# Side-chain edits at the interface between a minibinder and a Streptomyces DinB family protein

Target, a DinB family protein from Streptomyces (possibly a single domain of it): MNESTQAGTPSATVTGMVDHVLALAATWTRWNGEPVHADGRVHTPHKAIRRVTDHLIDHLAEMEARLAGERPQPDHWHASTITTGADLAPFTPQDLDEARSRLTRLARVWAVRLDALTAEQLDDSPGEGWSFRELARHVQESVYYADAVGDLS

Starting design, a minibinder of 94 residues: GFPYWLEFLVDKKALPLVIERGEALIQKTVAEHPELQMTLTKTEVEPNSDDKLVLVFHLVAEKGEAESQAVAEKLQDEVEVLVAETEAEVAGNS

Backbone model:
């Protein structure tokens, strides 16, 4: 049995994460409205989707800025840690449909970009920052927010 | 209203002082934004482990959703610093 399902290409890492998140999200229409408390954070279906989506969007912007020869804007991740009224809302079939549409399209953009990069481009380190290969791994780690809500079938 | 939950992992030994200082900081900050009509409505503690608890401050703003969210986010950052400083103080006193 292959122990490394995460040993694939950087693009497969990102698309695999999104597939996993959406598989969990399909069960979240059953969420009973009670947030999960773990590791000093509150987790809900909407919050998990927001946190995963924010990671995909913010780091795509970072990667594209660097590829264009620009300095990425500072990271303002602090907004992602609080729980808002929108995060506390029920997760409806419409929310699932929207999450599928947005995350699938973001994953394809990531995959197209990552597949177009050479190994040298993927592994080039900007001093104290992440290479693009490391960035894809970091984005994959946002799966944690969906795992914290879990499978609700 | 617009609810916001500020969330922290806190050492049990520091918790009373963190609550005292955190609530004071929140009250000071919400008073600086009277147009938002923000209120600290609840302070909640949940189990986590033998030595740590989850602390949640519940805020509600009646006005200014974008502005009140920015205030809540600023408070999250400031209270995280306060938690770390208070935990270090309590550990140094033990």
């Amino acid at each position: 049995m292959n122990e490394s399902t995460q040993a694939g290409t950087p693009s497969a890492t990102v698309t695999g994460m999104v597939d996993h998140v959406l598989a969990l999200a399909a069960t979240w229409t059953r969420w009973n409205g009670e947030p999960v408390h773990a590791d000093g954070r509150v987790h809900t279906p909407h919050k998990a989707i927001r946190r995963v989506t924010d990671h995909l969007i913010d780091h795509l912007a970072e990667m594209e800025a660097r590829l264009a020869g620009e300095r990425p804007q500072p990271d303002h991740w602090h907004a992602s840690t609080i729980t808002t009224g929108a995060d506390l809302a029920p997760f409806t079939p419409q929310d699932l449909d929207e999450a599928r549409s947005r995350l699938t399209r973001l994953a394809r953009v990531w995959a197209v970009r990552l597949d177009a990069l050479t190994a040298e481009q993927l592994d080039d380190s900007p001093g104290e920052g992440w290479s693009f290969r490391e960035l894809a791994r970091h984005v994959q780690e946002s799966v944690y927010y969906a795992d914290a809500v879990g499978d609700l079938s | 209203g617009f609810p916001y939950w500020l969330e922290f992992l806190v050492d049990k030994k520091a918790l009373p002082l963190v609550i005292e200082r955190g609530e004071a900081l929140i009250q000071k900050t919400v008073a600086e934004h009277p147009e938002l009509q923000m209120t600290l409505t609840k302070t909640e503690v949940e189990p986590n482990s033998d030595d740590k608890l989850v602390l949640v401050f519940h805020l509600v703003a009646e006005k200014g959703e974008a502005e009140s969210q920015a205030v809540a986010e600023k408070l999250q950052d400031e209270v995280e610093v306060l938690v770390a400083e208070t935990e270090a103080e309590v550990a140094g006193n033990s």

The site was formed mainly by two loop-rich stretches of the target, Pro35 to Val42 and His78 to Leu88, together with Lys47. In the starting design, binder strand 1 ran across both stretches. Its Pro3 and Trp5 made backbone hydrogen bonds with target Gly85 and Thr83, and its Glu7 formed a salt bridge with target Lys47. Binder strands 2 and 3 met target His37 and Gly40, while helix 2 reached target Ala79, Ile82 and Arg41.

All structures and outcomes described here are predictions from a structural model, plausible but untested by experiment. Each design carried one edit and was compared with its parent, the best design up to that point.

## The binder strands facing target residues 37 to 41

Predicted affinity following N48D turned out higher. Binder Asn48, in strand 2, had only grazed target Asp39 and Gly40, whereas Asp48 formed a hydrogen bond to the backbone of Asp39. Binder Val56 also gained contact with target Val42. A carboxylate is a good acceptor for a backbone amide, and these gains apparently outweighed the nearby negative charge of Asp39. N48D was carried forward.

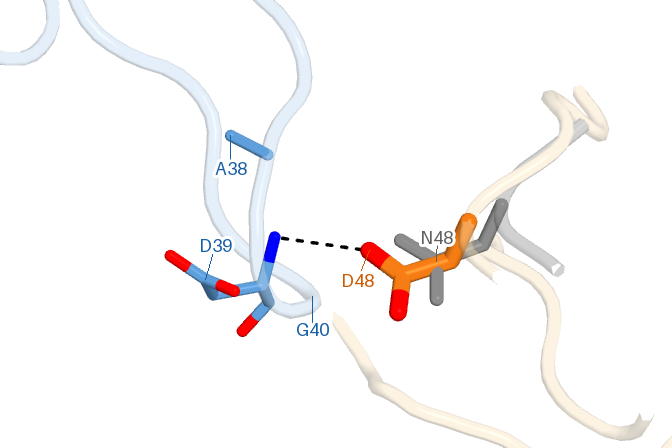
Close-up of N48D with target Ala38, Asp39 and Gly40, showing the old side chain in gray, the new one in orange and target residues in blue. Throughout, dashed lines are the polar contacts of just the one model drawn; the description keeps to bonds found in a majority of the models.

When E46L was introduced, the model showed looser binding. Leu46 lay against target His37 as Glu46 had, but hydrogen bonds were lost elsewhere: from binder Glu44 to His37, and from binder Glu7 and Asp48 to the backbone of target Thr83 and Asp39, respectively. The cost in this parent therefore seemed indirect, and Glu46 was retained.

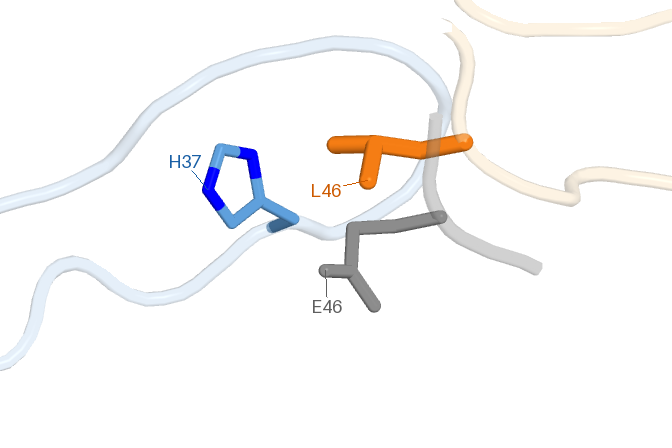
Close-up of E46L with target His37.

F8W made predicted binding much weaker. Binder Phe8 had made only marginal contact with target Gly40 and Arg41, and Trp8 merely brushed Gly40. The neighboring binder residue, Glu7, lost its hydrogen bonds to target Arg41 and Thr83. The larger ring may have shifted strand 1 while offering no useful packing in return. The edit was discarded.

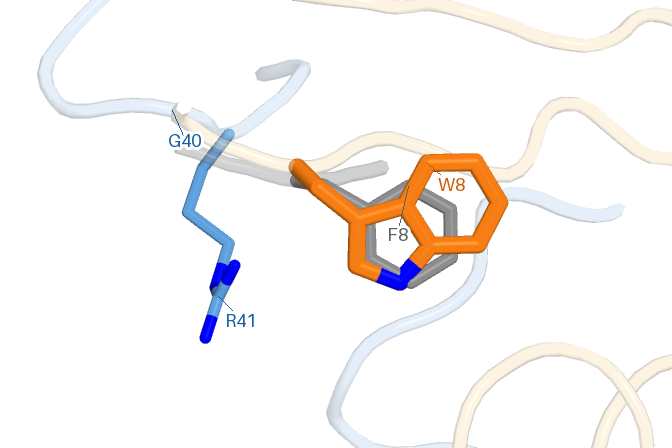
Close-up of F8W with target Gly40 and Arg41.

## Strands 1 and 3 across the site

W5L in the binder was expected to lower affinity for the target. Trp5 had rested against target Pro35, Val42, Thr83 and Leu88, bridging both stretches of the site. Leu5 kept the backbone hydrogen bond with Thr83 and still touched Val42 and Thr83, but it seemed too small to reach Pro35 or Leu88. Binder Glu44 also lost its hydrogen bond to target His37, and binder Val56 its contact with Val42. Trp5 stayed.

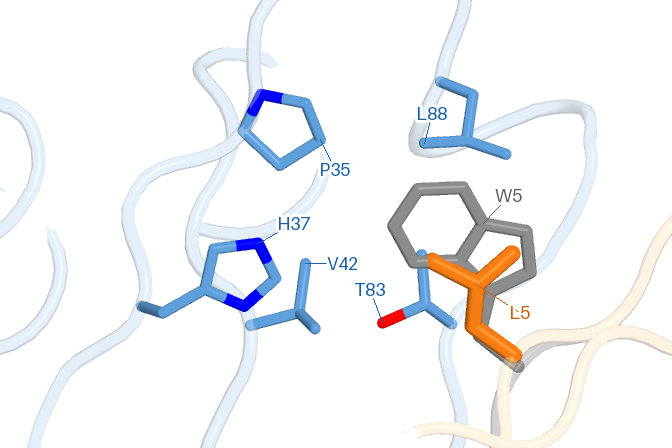
Close-up of W5L with target Pro35, Val42, Thr83 and Leu88.

Computed affinity following V54D turned out higher. Binder Val54, in strand 3, had leaned on target His37 and Gly40. Asp54 remained against Gly40 and added hydrogen bonds to the backbone of target Ala38 and Gly40, although binder Val56 lost contact with target Val42. As at position 48, a short carboxylate appeared to suit the exposed backbone of this loop, with which a valine side chain cannot hydrogen-bond. The N48D+V54D design became the parent.

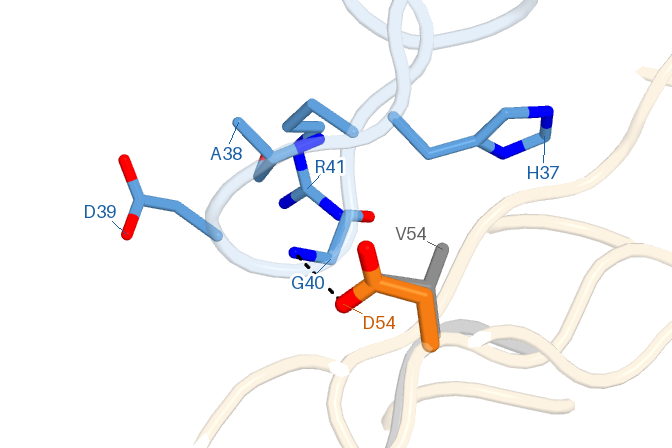
Close-up of V54D with target His37, Ala38, Asp39, Gly40 and Arg41.

With P3I introduced, modelled binding held steady. Like Pro3, binder Ile3 sat against target Gly85 and shared a backbone hydrogen bond with it. This pairing evidently did not require the proline ring, and the parent was kept.

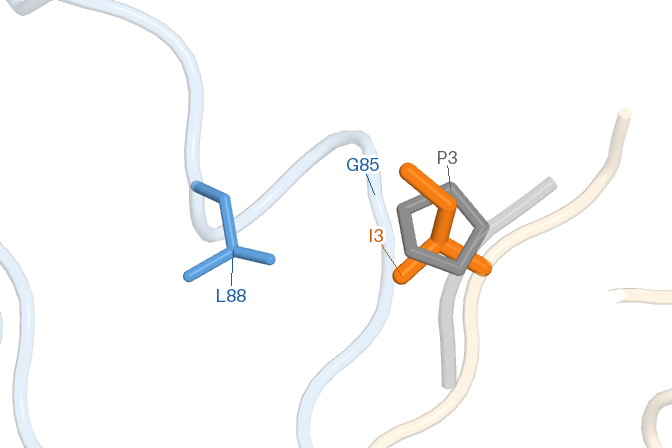
Close-up of P3I with target Gly85 and Leu88.

## The helices flanking the interface

K13A made no appreciable difference to predicted binding. Neither lysine nor alanine at this position in binder helix 1 had a lasting contact with the target, so there was no direct interaction to lose. The edit was not adopted.

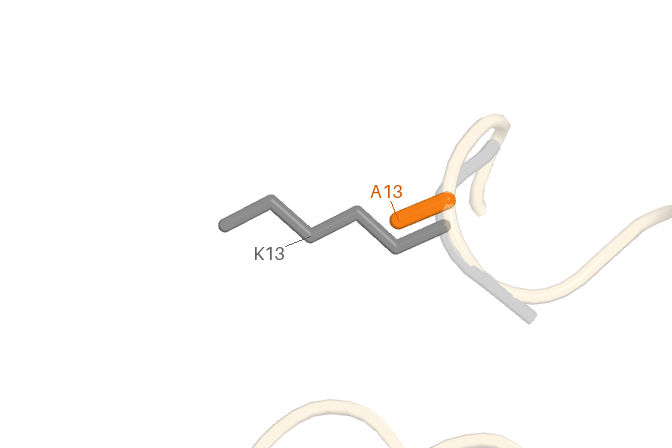
Close-up of K13A, with no target residue near enough to be drawn.

E87D was expected to leave affinity intact. It shortened an acidic side chain in binder helix 2 that made no persistent target contact before or after the change. Glu87 was retained.

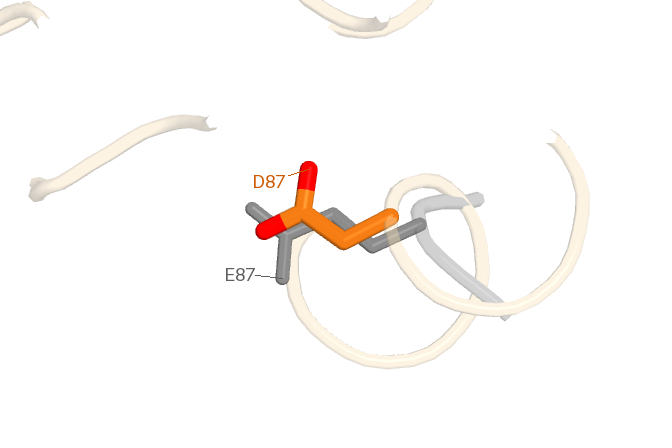
Close-up of E87D, with no target residue within drawing range.

## Contacts around target His37 and Asp39

Predicted affinity following E46L, now made in the N48D+V54D parent, turned out essentially unchanged. Both side chains again lay against target His37, but this time no hydrogen bonds were lost elsewhere. Binder Asp54 may have steadied the contact with the target loop enough to absorb the change, an example of how an edit's effect can depend on its background. The parent was kept.

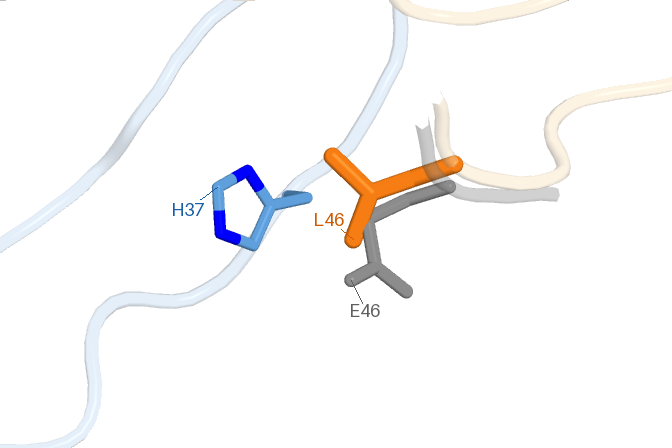
Close-up of E46L beside target His37.

When L9K was introduced, the model showed steady binding. Binder Leu9 had touched target Asp39 and Gly40. Lys9 stayed against Asp39 and formed a salt bridge with it, but lost Gly40. Surface salt bridges often yield little because both charges are already well hydrated, and this one may only have offset the lost packing. Leu9 remained.

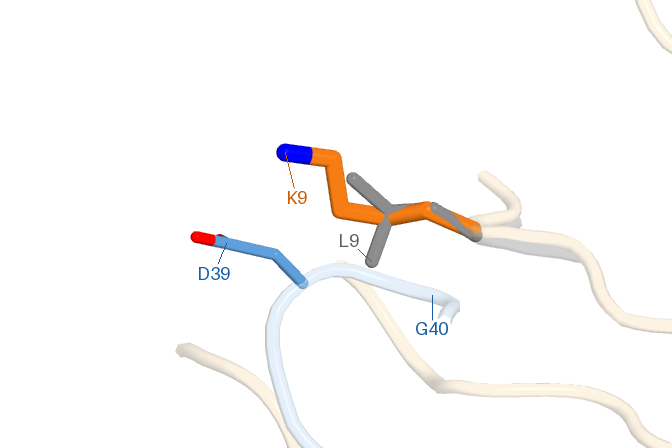
Close-up of L9K with target Asp39 and Gly40.

## The surface around target Thr83 and Thr84

W5F left computed binding about the same. Binder Phe5 gave up target Pro35 but preserved the contacts with Val42, Thr83 and Leu88, including the backbone hydrogen bond, and binder Val56 regained Val42. Leucine, in an earlier parent, had lost Leu88 as well. The comparison suggested that an aromatic ring reaching from Val42 to Leu88 was sufficient and that Pro35 mattered less. Trp5 was retained.

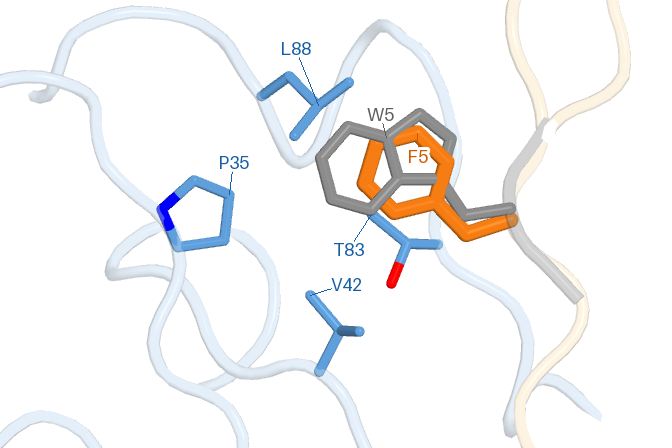
Close-up of W5F with target Pro35, Val42, Thr83 and Leu88.

Q69R was expected to leave affinity much as it was. Binder Gln69, in helix 2, had skimmed target Ala79, Ile82 and Thr84. Arg69 settled against Thr84, and binder Tyr4 gained contact with Ile82, but the new positive charge lay close to target Arg50. Packing and repulsion may have cancelled, and the edit was not carried forward.

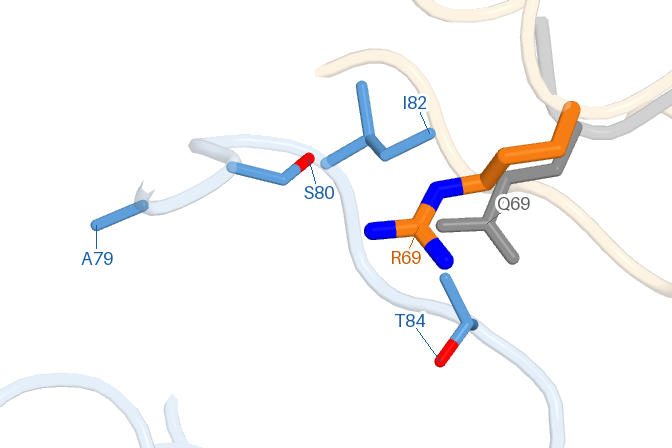
Close-up of Q69R with target Ala79, Ser80, Ile82 and Thr84.

## The binder strands at target Gly40 and Thr84

Predicted affinity following D54R turned out far lower. Binder Arg54 lay against target His37 and hydrogen-bonded to it, but the bonds that Asp54 had made to the backbone of target Ala38 and Gly40 were gone. In strand 1, binder Phe8 lost its backbone pairing with Gly40, and Glu7 lost hydrogen bonds to target Arg41 and the Thr83 backbone. Arginine is long and its side chain donates hydrogen bonds, so it probably could not replace a compact acceptor and displaced the loop instead. Asp54 stayed.

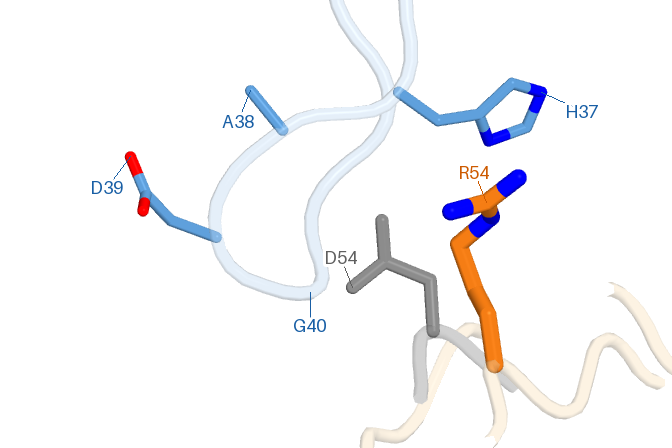
Close-up of D54R with target His37, Ala38, Asp39 and Gly40.

With Y4K introduced, modelled binding was much looser. Binder Tyr4 had rested on target Thr84, but the lysine variant could not be placed reliably on the target, so its contacts could not explain the result. The ring may have supported either the interface or the shape of strand 1. Tyr4 was retained.

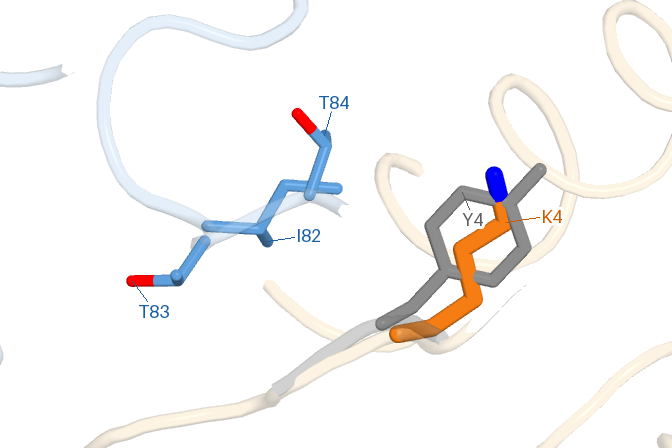
Close-up of Y4K, with the variant laid onto the parent's pose beside target Ile82, Thr83 and Thr84.

## Helix 2 and target residues 78 to 82

E73W made predicted binding little different. Binder Glu73 had contacted target His78, Ala79 and Ile82 and hydrogen-bonded to the Ala79 backbone. Trp73 kept only the packing against Ala79 and Ile82, while binder Asp77 gained a hydrogen bond to His78, possibly in compensation. The parent was kept.

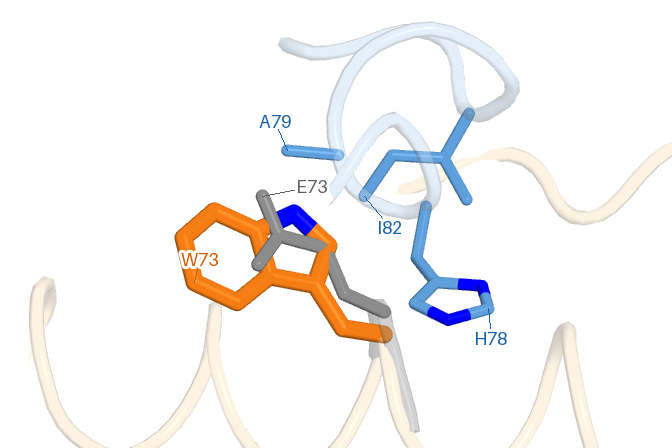
Close-up of E73W with target His78, Ala79 and Ile82.

A91E in the binder was expected to leave affinity for the target intact. Neither side chain, near the end of helix 2, engaged the target consistently, so the added charge had no partner there. The edit was not adopted.

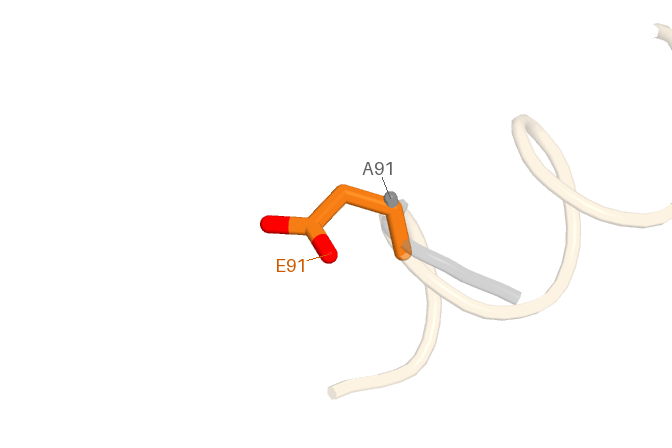
Close-up of A91E, with no target residue close enough to be shown.

## The interface as a whole

The best design was N48D+V54D. It was predicted to bind far better than the starting design, and its interface was modelled with confidence.

Final sequence: GFPYWLEFLVDKKALPLVIERGEALIQKTVAEHPELQMTLTKTEVEPDSDDKLDLVFHLVAEKGEAESQAVAEKLQDEVEVLVAETEAEVAGNS

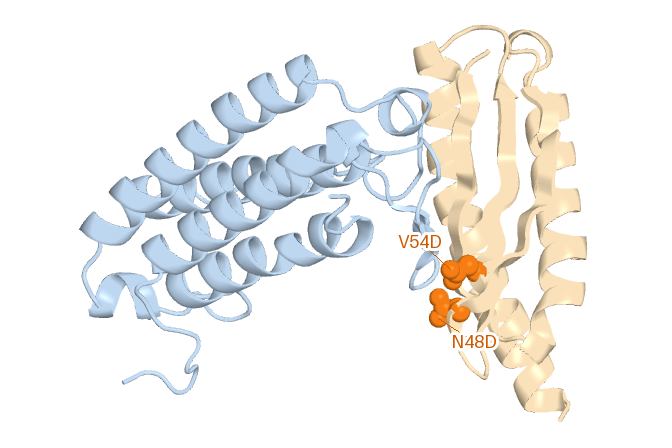
The whole final complex, with the target in pale blue, the binder in pale orange and the changed side chains, Asp48 and Asp54, as orange spheres.

The predictions favored a binder whose strand 1 paired with the target backbone, through position 3 at Gly85, position 5 at Thr83 and position 8 at Gly40. Position 3 accepted proline or isoleucine, while position 5 did best with an aromatic ring spanning target Val42 and Leu88. Tyrosine was preferred to lysine at position 4, and phenylalanine to tryptophan at position 8. Binder Glu7 was never edited, but it linked target Arg41, Val42, Lys47 and Thr83, and it lost hydrogen bonds in several poorer designs. Helix 2 covered target Ile82 through binder Glu73 and Gln76, and its Glu80, also unedited, formed a salt bridge with target Arg41.

The predicted gains came from short, acidic hydrogen-bond acceptors at binder positions 48 and 54, directed at the target backbone from Ala38 to Gly40. Pairing a lysine with the charge of target Asp39 brought no benefit, and neither did editing helix positions out of contact with the target. The predictions argued against a long cationic side chain at binder position 54, extra bulk at position 8, and exchanging the aromatic rings at positions 4 and 5 for lysine and leucine, respectively.